Engineer: The target is cytokinin riboside 5'-monophosphate phosphoribohydrolase from Bacillota: MKICVFGAASKTIDEKYITPVEDMGEYLARHGHSLVFGAGSTGEMGAASRGFKRGGGIIHGVVPRFFKENLDEFVNWDCDEMTLTETMRERKGIMEDLADAFIITPGGAGTFEEFFEVLTLKQLGRHRKPIAIYNIDGYYDHMIDAINYSIKTDFIKANCSQLFKVFDETQFDEMIDYIENDDMGNLTVKDLK

The starting binder is a nanobody: EVQLLESGGGEVQPGGSLRLSCAASGFTFSDRGMSWYRQAPGKQREWVSTILYDGFALYAESVKGRFTISRDNAKNTLYLQMSSLRAEDTAVYYCATGPKFVILKRSSGEDYWGQGTLVTVKP

Predicted structure:
């Protein structure tokens, strides 16, 4: 499968968030999966790509052309395949279209945006792909609480909790099983509004 | 009919320079990414450089700073300017065409190939 990994690019992230993502990348690569990502050289993106490379997996980076001029040192130009885009919006759209599944690793505002974008598109029936939150060290606990409260107060329909799944680092095998086998069952767009 | 015809190969001393050309026909040249690959005797074909439709280019680490890829979309021609040539650059050089927006860095993904031109760098 082509696995899209979202996560932080920051190089100052605690190693406890880095090591599990690097190990995940190596495992996925050794089990025949490939990486689609934003071609970041550091942080969680760097960790995922290092893991995939160590496991012998194909790495496909998606990056705007202008990063060569402005952000050259933050891009992994050694990806096996690279799609060059004009805009950041095109970059996200191409990553989402290429992917068979999404794994959300710890990250900042851009990662939150990416998660809610793929969640919203799934809610609207624009895709049926698995969405996993890799909740390392409880990083996403407060975001998950906000989603649960939105469900409790009926701003988000309760069936939308079936569109993604949350795993901590002790549930790695369950996360991989979900990514490989999820099909949404009989859930439809009208069940989610 | 798609045709890619390489030329400009030959023998050269170490440290010398050569310019390879690839004349393209049978497709809309400006809509394609263009690449150079090379194959040394007894080795697998390896990626050298790719240039996309608009001039964006990447290079293999082994040739970075020594080789310059370019294209003339008006003449439907791809070029490779090689300088500071070394014995390990001895190979058959192939022109290939692939996707407009993607740099594949692998021969299995390219759509069409030329016949190759031999470059020999003397020991």
């Amino acid at each position: 499968m082509k696995i899209c990994v979202f996560g932080a690019a920051s190089k100052t992230i605690d190693e406890k968030y880095i090591t599990p993502v690097e190990d995940m990348g190596e495992y996925l690569a050794r089990h025949g999966h490939s990486l689609v990502f934003g071609a970041g050289s550091t942080g969680e993106m760097g960790a995922a790509s290092r893991g995939f490379k160590r496991g012998g997996g194909i790495i496909h980076g998606v990056v705007p052309r202008f990063f060569k001029e402005n952000l050259d040192e933050f891009v992994n130009w050694d990806c096996d395949e690279m799609t060059l885009t004009e805009t950041m919006r095109e970059r996200k759209g191409i990553m989402e279209d290429l992917a068979d599944a999404f794994i959300i690793t710890p990250g900042g505002a851009g990662t939150f945006e990416e998660f809610f974008e793929v969640l919203t598109l799934k809610q609207l029936g624009r895709h049926r792909k698995p969405i996993a939150i890799y909740n390392i060290d409880g990083y996403y606990d407060h975001m998950i609480d906000a989603i649960n409260y939105s469900i409790k107060t009926d701003f988000i329909k309760a069936n939308c909790s079936q569109l993604f799944k949350v795993f901590d680092e002790t549930q790695f095998d369950e996360m991989i099983d979900y990514i490989e086998n999820d099909d949404m069952g009989n859930l439809t767009v009208k069940d989610l509004k | 009919e798609v045709q890619l015809l390489e030329s400009g190969g030959g023998e050269v001393q170490p440290g010398g320079s050569l310019r390879l050309s690839c004349a393209a026909s049978g497709f809309t040249f400006s809509d394609r990414g263009m690449s150079w690959y090379r194959q040394a005797p007894g080795k697998q074909r390896e990626w050298v450089s790719t240039i996309l439709y608009d001039g964006f280019a990447l290079y293999a680490e082994s040739v970075k700073g020594r080789f310059t890829i370019s294209r003339d979309n008006a003449k439907n021609t791809l070029y490779l300017q090689m300088s500071s040539l070394r014995a390990e650059d001895t190979a058959v050089y192939y022109c290939a065409t692939g996707p407009k927006f993607v740099i594949l860095k692998r021969s299995s993904g390219e759509d069409y190939w030329g016949q190759g031109t031999l470059v020999t760098v003397k020991p």

Numbering runs sequentially along each chain, without an antibody scheme. How does the binder sit?

Analyst: Every structure and binding effect here is predicted; none is measured. The binder's CDR3 runs along a target strand, with Phe101 and Ile103 hydrogen bonding backbone to backbone with target Leu84 and Met82. Binder Val102 rests on target Thr83, and binder Leu104 on target Glu81. Binder Lys105 hydrogen bonds to the backbone of target Trp77 and Cys79, while binder Arg106 forms a salt bridge with Glu81.

In CDR2, Leu52 meets target Leu84, Leu58 meets target Trp77, and Phe56 lies against both of those and target Lys68. Binder Asp54 pairs with target Arg65, close to the like charge of target Glu86.

Engineer: Briefly, what do the binder mutations lysine 105 to asparagine and arginine 106 to asparagine do to binding?

Analyst: They are predicted to impair it greatly. The candidate has no reliable placement, so its contacts are unknown. Short, neutral asparagines would plausibly lose the reach to the target's Trp77 backbone and the charge pairing with its Glu81.

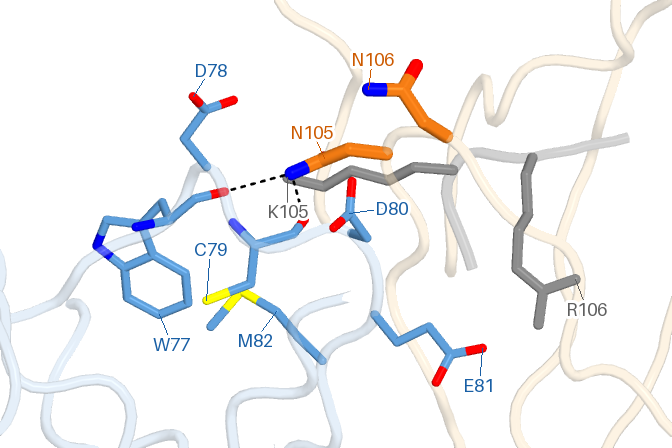
Lysine 105 and arginine 106 to asparagine near target Trp77 through Met82, with old side chains gray, new ones orange and target residues blue. In every panel, a dashed line is a polar contact in that particular model; some don't hold up in repeat predictions, and the text doesn't count them.

Engineer: What would you expect from tyrosine 53 to asparagine with glutamate 110 to alanine?

Analyst: Probably stronger binding, and this becomes the parent sequence. Binder Tyr53 grazes target Arg65 and Glu86, whereas Asn53 grazes only Arg65. Position 110 has no lasting target contact either way. Binder Ile103 loses its packing against target Leu84, and binder Lys105 its bond to target Cys79, so the contacts don't explain the gain.

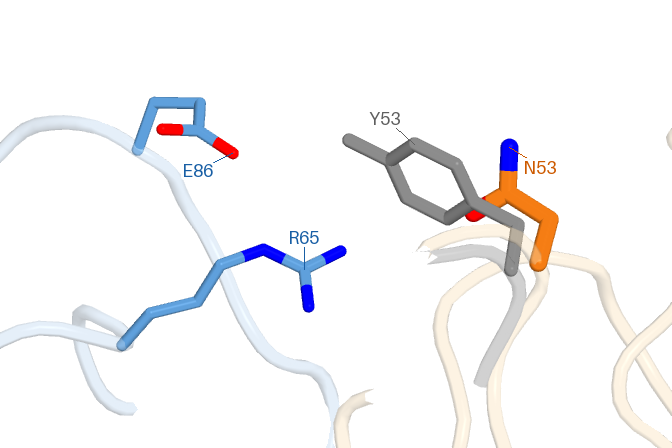
Tyrosine 53 to asparagine beside target Arg65 and Glu86.

Engineer: Say whether isoleucine 103 to leucine with arginine 106 to valine raises binding.

Analyst: It doesn't; predicted binding falls sharply, with no dependable pose. In the parent sequence, Arg106 lies against target Ile58, bonds to the backbone of target Asp80 and pairs with target Glu81. Valine cannot supply that charge, though the change at 103 may also contribute.

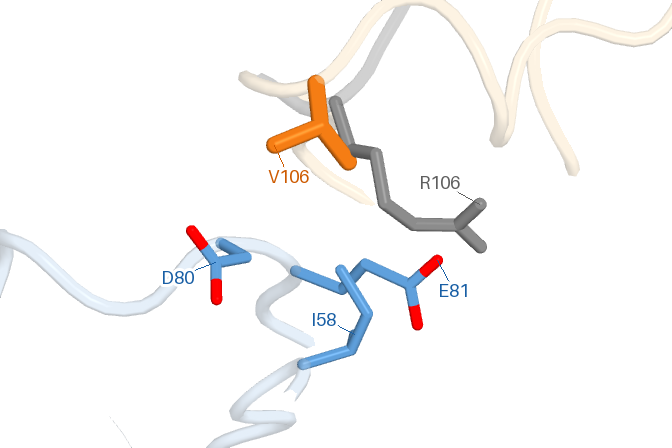
Arginine 106 to valine beside target Ile58, Asp80 and Glu81.

Engineer: Explain what leucine 58 to glutamine with arginine 106 to histidine does.

Analyst: It impairs predicted binding. Binder Leu58 sits against target Trp77, but polar Gln58 only brushes that ring and target Met82. Binder His106 contacts target Ile58, Asp80 and Glu81, with a hydrogen bond replacing the salt bridge. Either poorer hydrophobic cover or weaker charge attraction could be responsible.

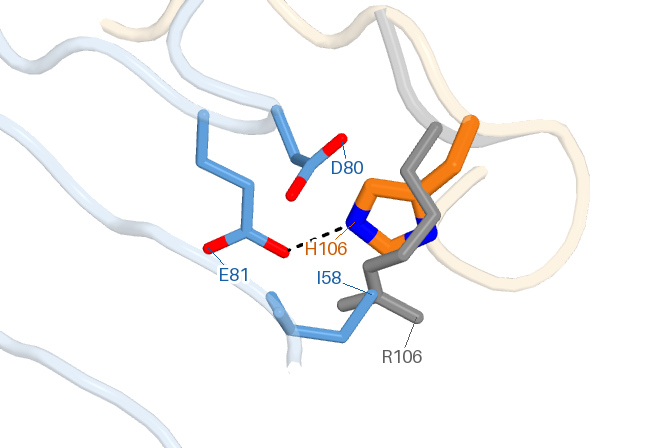
Arginine 106 to histidine beside target Ile58, Asp80 and Glu81.

Engineer: Does the candidate with leucine 104 to histidine and arginine 106 to histidine hold on more tightly?

Analyst: Seemingly not; its modelled grip loosens. Binder His104 rests on target Glu81 as leucine does. Binder His106 hydrogen bonds to Glu81 but lacks arginine's salt bridge and its contacts with target Ile58 and Asp80. Binder Ile103 and Lys105 regain target Leu84 and Cys79, apparently without compensating.

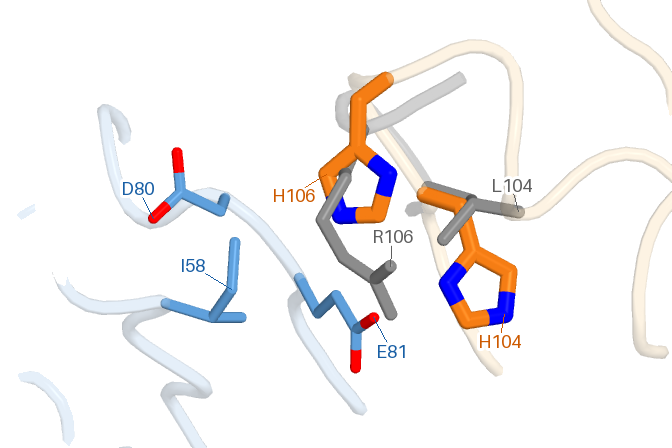
Leucine 104 and arginine 106 to histidine near target Ile58, Asp80 and Glu81.

Engineer: Which way does affinity move with leucine 52 to isoleucine and isoleucine 103 to lysine?

Analyst: Steeply downward in the prediction, leaving the pose uncertain. In the parent sequence, Leu52 touches target Leu84, and Ile103 pairs with the backbone of target Met82. Lysine would bring a charge to that hydrophobic stretch, a plausible cost, although this candidate doesn't separate the mutations.

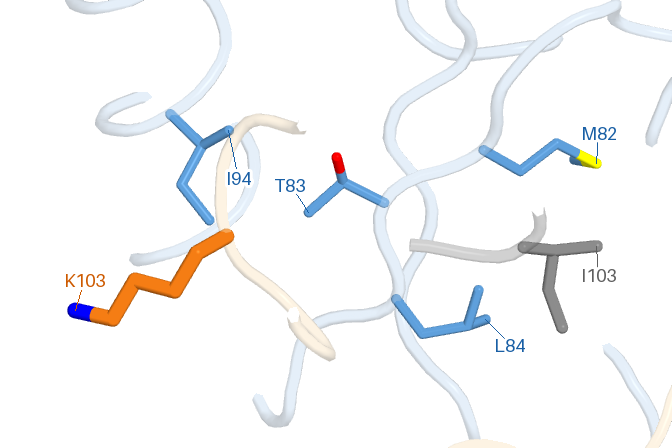
Isoleucine 103 to lysine, laid onto the parent sequence's pose, near target Met82, Thr83, Leu84 and Ile94.

Engineer: Briefly, leucine 52 to alanine with arginine 106 to asparagine?

Analyst: Computed binding is far weaker, and no convincing pose emerges. Alanine offers less surface to target Leu84, and asparagine cannot form a salt bridge with target Glu81, so both binder loops may lose support.

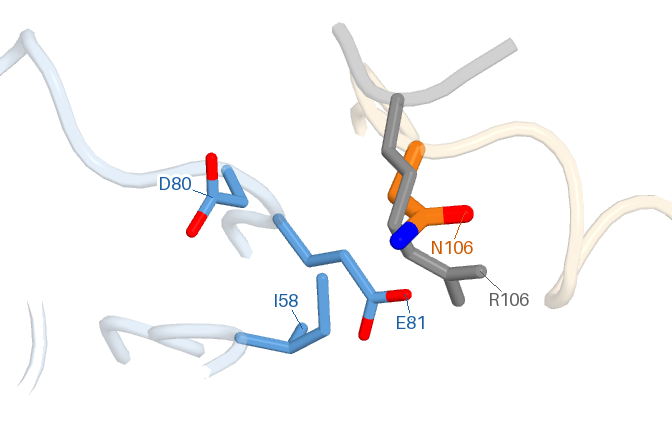
Arginine 106 to asparagine beside target Ile58, Asp80 and Glu81.

Engineer: What would you expect from leucine 52 to isoleucine with leucine 104 to phenylalanine?

Analyst: Weaker binding is expected. Binder Ile52 keeps the contact with target Leu84, but Phe104 leaves target Glu81 and only skims target Asp80. Binder Arg106 loses its salt bridge, and binder Lys64 nears the like charge of target Lys68. Binder Phe56 and Ile103 do gain packing against target Arg65 and Leu84, respectively. The bulky ring at 104 may fit poorly beside the strand.

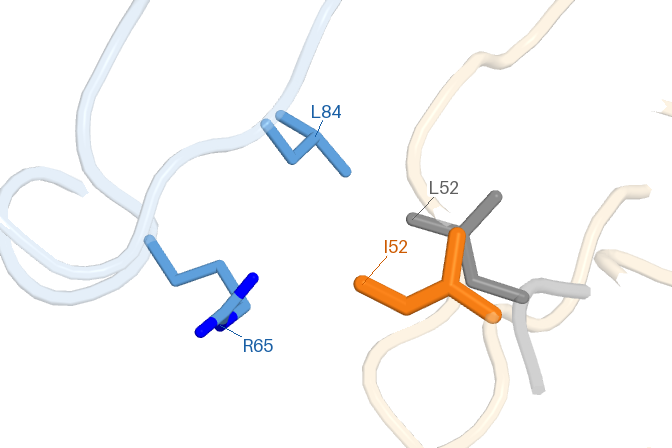
Leucine 52 to isoleucine beside target Arg65 and Leu84.

Engineer: Say whether leucine 52 to aspartate with aspartate 54 to glutamine raises binding.

Analyst: It doesn't; it greatly lowers predicted binding. Binder Asp52 takes over the salt bridge to target Arg65, while Gln54 merely leans on that arginine. Target Leu84 loses its packing with binder position 52 and its backbone bond to binder Phe101, though it regains binder Ile103. Moving the charge seems to sacrifice a useful hydrophobic contact.

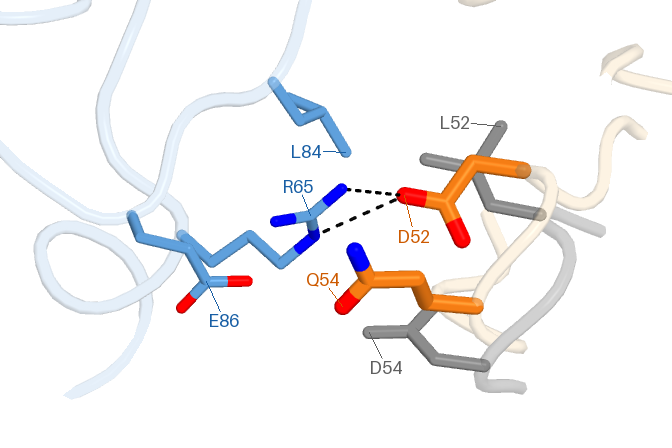
Leucine 52 to aspartate and aspartate 54 to glutamine near target Arg65, Leu84 and Glu86.

Engineer: Explain what phenylalanine 56 to tyrosine with valine 102 to tyrosine does.

Analyst: It severely impairs modelled binding, and the binder cannot be placed reliably. Binder Phe56 normally nestles among target Lys68, Trp77 and Leu84, where an added hydroxyl may be hard to accommodate. Tyrosine at 102 could also crowd target Thr83, against which the smaller valine fits.

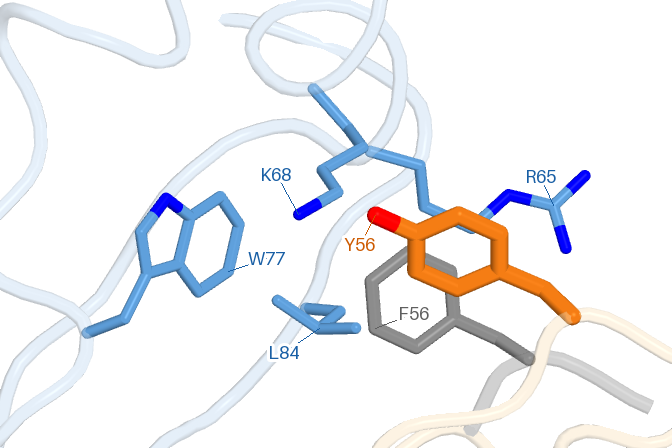
Phenylalanine 56 to tyrosine among target Arg65, Lys68, Trp77 and Leu84.

Engineer: Does lysine 105 to glutamate with arginine 106 to valine give a tighter hold?

Analyst: Seemingly not; the predicted grip is far looser, with no trustworthy pose. The parent sequence's Lys105 and Arg106 engage target Trp77, Asp80 and Glu81. Removing their positive charges and adding a negative one likely makes this acidic patch repel the loop.

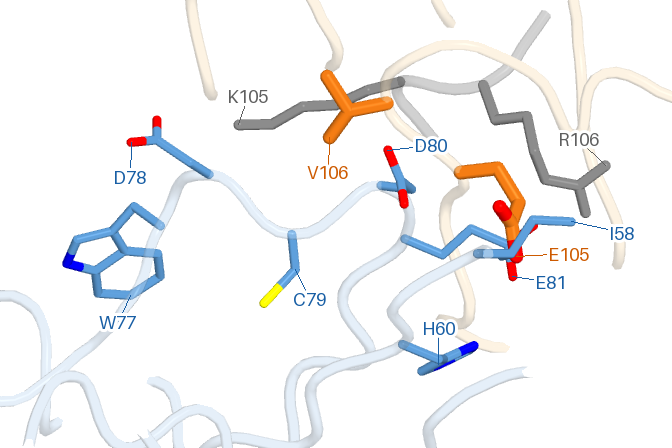
Lysine 105 to glutamate and arginine 106 to valine, laid onto the parent sequence's pose, near target Ile58, His60 and Trp77 through Glu81.

Engineer: Which way does affinity move with arginine 32 to tyrosine and glycine 33 to threonine?

Analyst: Downward, as computed. Neither CDR1 position holds a contact with the target before or after, so the effect is presumably indirect, perhaps through loop shape. Binder Phe56 trades target Trp77 for Arg65, binder Arg106 switches its salt bridge from target Glu81 to Asp80, and binder Ile103 picks up target Leu84.

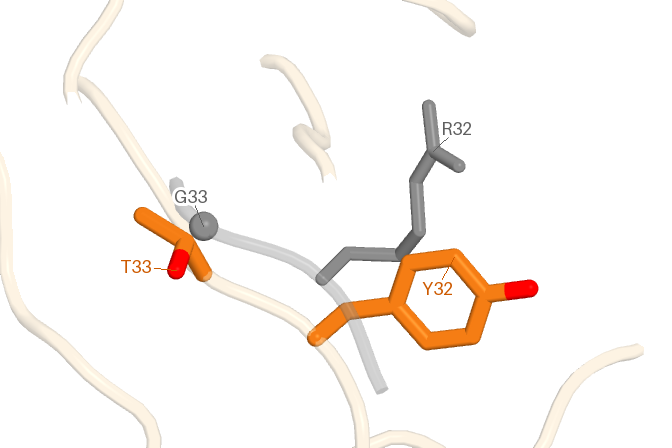
Arginine 32 to tyrosine and glycine 33 to threonine, with no target residue near enough to draw.

Engineer: Briefly, phenylalanine 101 to tryptophan with isoleucine 103 to tryptophan?

Analyst: Predicted binding suffers badly, and the pose is unresolved. In the parent sequence these positions pair with the backbone of target Leu84 and Met82. Such large rings may keep the backbones from approaching closely enough.

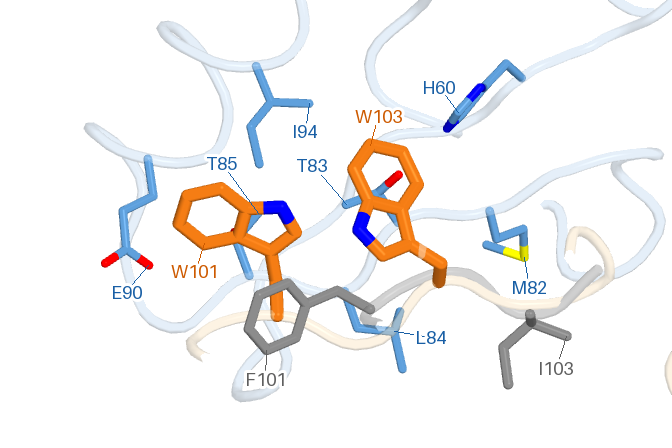
Phenylalanine 101 and isoleucine 103 to tryptophan near target His60, Met82 through Thr85, Glu90 and Ile94.

Engineer: What would you expect from aspartate 54 to asparagine with phenylalanine 56 to tyrosine?

Analyst: Much weaker predicted binding, without a credible pose. Asparagine removes the charge that pairs with target Arg65, and tyrosine again adds a hydroxyl near target Trp77 and Leu84. Both candidates with binder Tyr56 fare badly, but neither isolates it.

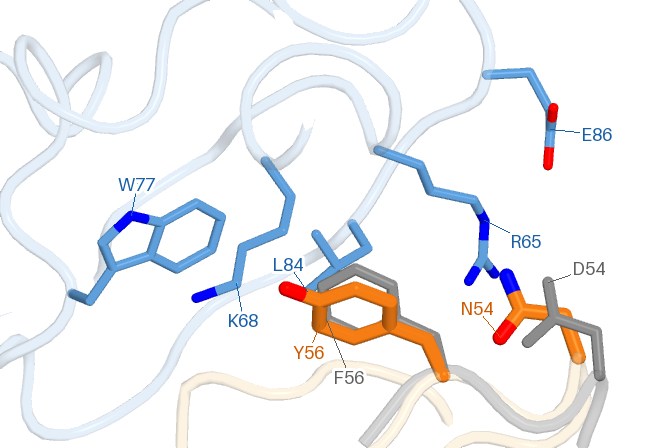
Aspartate 54 to asparagine and phenylalanine 56 to tyrosine, laid onto the parent sequence's pose, near target Arg65, Lys68, Trp77, Leu84 and Glu86.

Engineer: Say whether valine 102 to aspartate with leucine 104 to lysine raises binding.

Analyst: It doesn't; computed binding drops a long way. Binder Asp102 hydrogen bonds to target Thr83 in place of valine's packing. Binder Lys104 lies against target Glu81 as leucine does, forming no salt bridge. The pose shifts, and binder Arg106 loses its own bridge to Glu81. These strand positions seem to suit nonpolar side chains despite their polar neighbors.

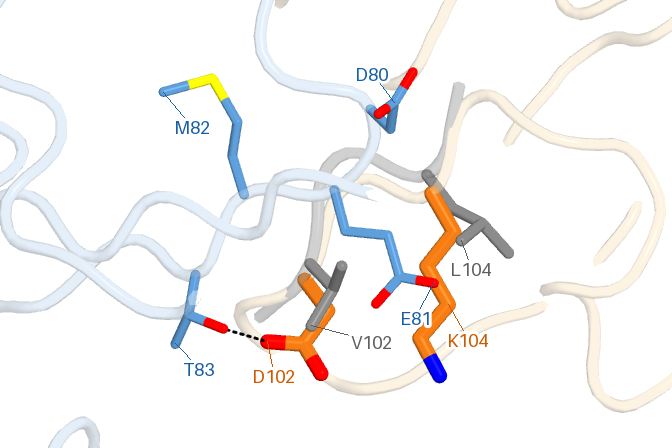
Valine 102 to aspartate and leucine 104 to lysine along target Asp80 through Thr83.

Engineer: Explain what valine 102 to tyrosine with isoleucine 103 to leucine does.

Analyst: It greatly impairs predicted binding, leaving no clear placement. The parent sequence's Val102 and Ile103 meet target Thr83 and Met82. Both branch at the beta carbon, which favors an extended backbone, so replacing them may destabilize the strand pairing.

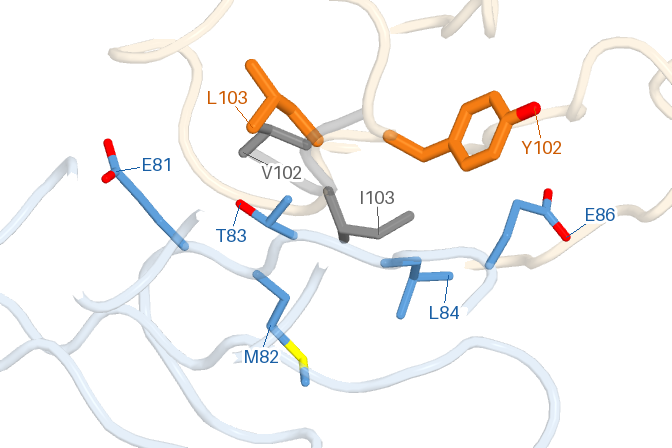
Valine 102 to tyrosine and isoleucine 103 to leucine near target Glu81 through Leu84 and Glu86.

Engineer: Does serine 30 to threonine with phenylalanine 101 to asparagine give a tighter hold?

Analyst: Seemingly yes, by prediction, and this becomes the parent sequence. Binder Asn101 keeps the backbone bond to target Leu84 and adds a hydrogen bond to target Arg65. Binder position 30 makes no lasting contact with either side chain. The added bond is a plausible cause, although the mutations aren't tested apart.

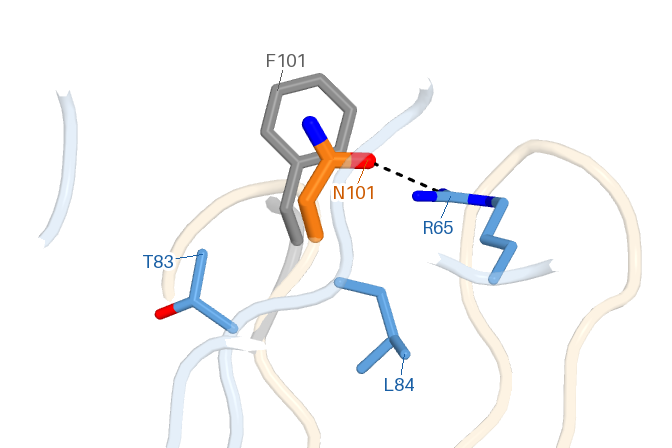
Phenylalanine 101 to asparagine beside target Arg65, Thr83 and Leu84.

Engineer: Which way does affinity move with leucine 52 to isoleucine and serine 108 to glutamate?

Analyst: Upward, as modelled, and both mutations carry forward. Binder Ile52 rests on target Leu84 just as leucine does, and neither serine nor glutamate at 108 steadily touches the target, so the contacts leave the gain unexplained. Ile52 appears at least tolerated, suggesting that its earlier partners, Lys103 and Phe104, drove those losses.

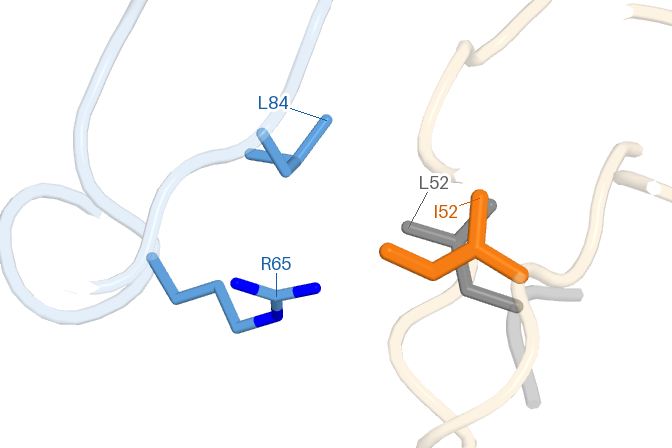
Leucine 52 to isoleucine near target Arg65 and Leu84.

Engineer: Which candidate ranks best overall?

Analyst: That last one, with a confidently modelled interface and far better predicted binding than the start. It carries Thr30, Ile52, Asn53, Asn101, Glu108 and Ala110: EVQLLESGGGEVQPGGSLRLSCAASGFTFTDRGMSWYRQAPGKQREWVSTIINDGFALYAESVKGRFTISRDNAKNTLYLQMSSLRAEDTAVYYCATGPKNVILKRSEGADYWGQGTLVTVKP

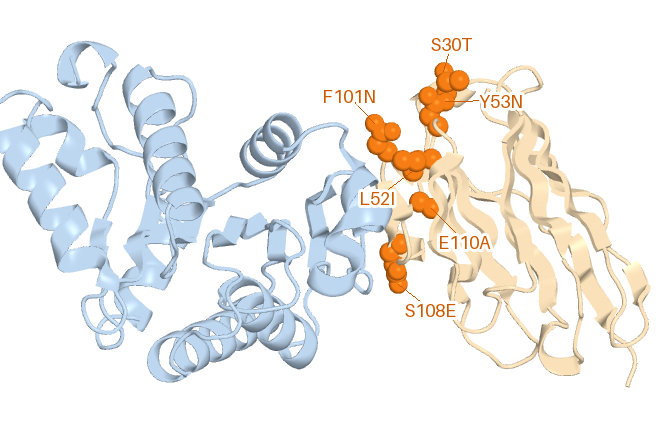
The whole final complex, with the target pale blue, the binder pale orange and side chains that differ from the start as orange spheres.

Engineer: What does this target want from a binder?

Analyst: The predictions favor a CDR3 that pairs its backbone with target Asp80, Met82 and Leu84. Along it, they favor asparagine at 101 to reach target Arg65, then aliphatic Val102, Ile103 and Leu104, then long, positive Lys105 and Arg106 beside the target's acidic Asp80 and Glu81. In CDR2, they favor isoleucine or leucine at 52, Phe56 and Leu58 covering target Leu84 and Trp77, with aspartate at 54 facing target Arg65.

They disfavor replacing binder Arg106, putting charges or large rings at 102 through 104, and making the hydrophobic CDR2 contacts polar. Changing binder Arg32 and Gly33 also looks costly, even without direct contact. Because every candidate pairs mutations, each preference for a single position remains an inference.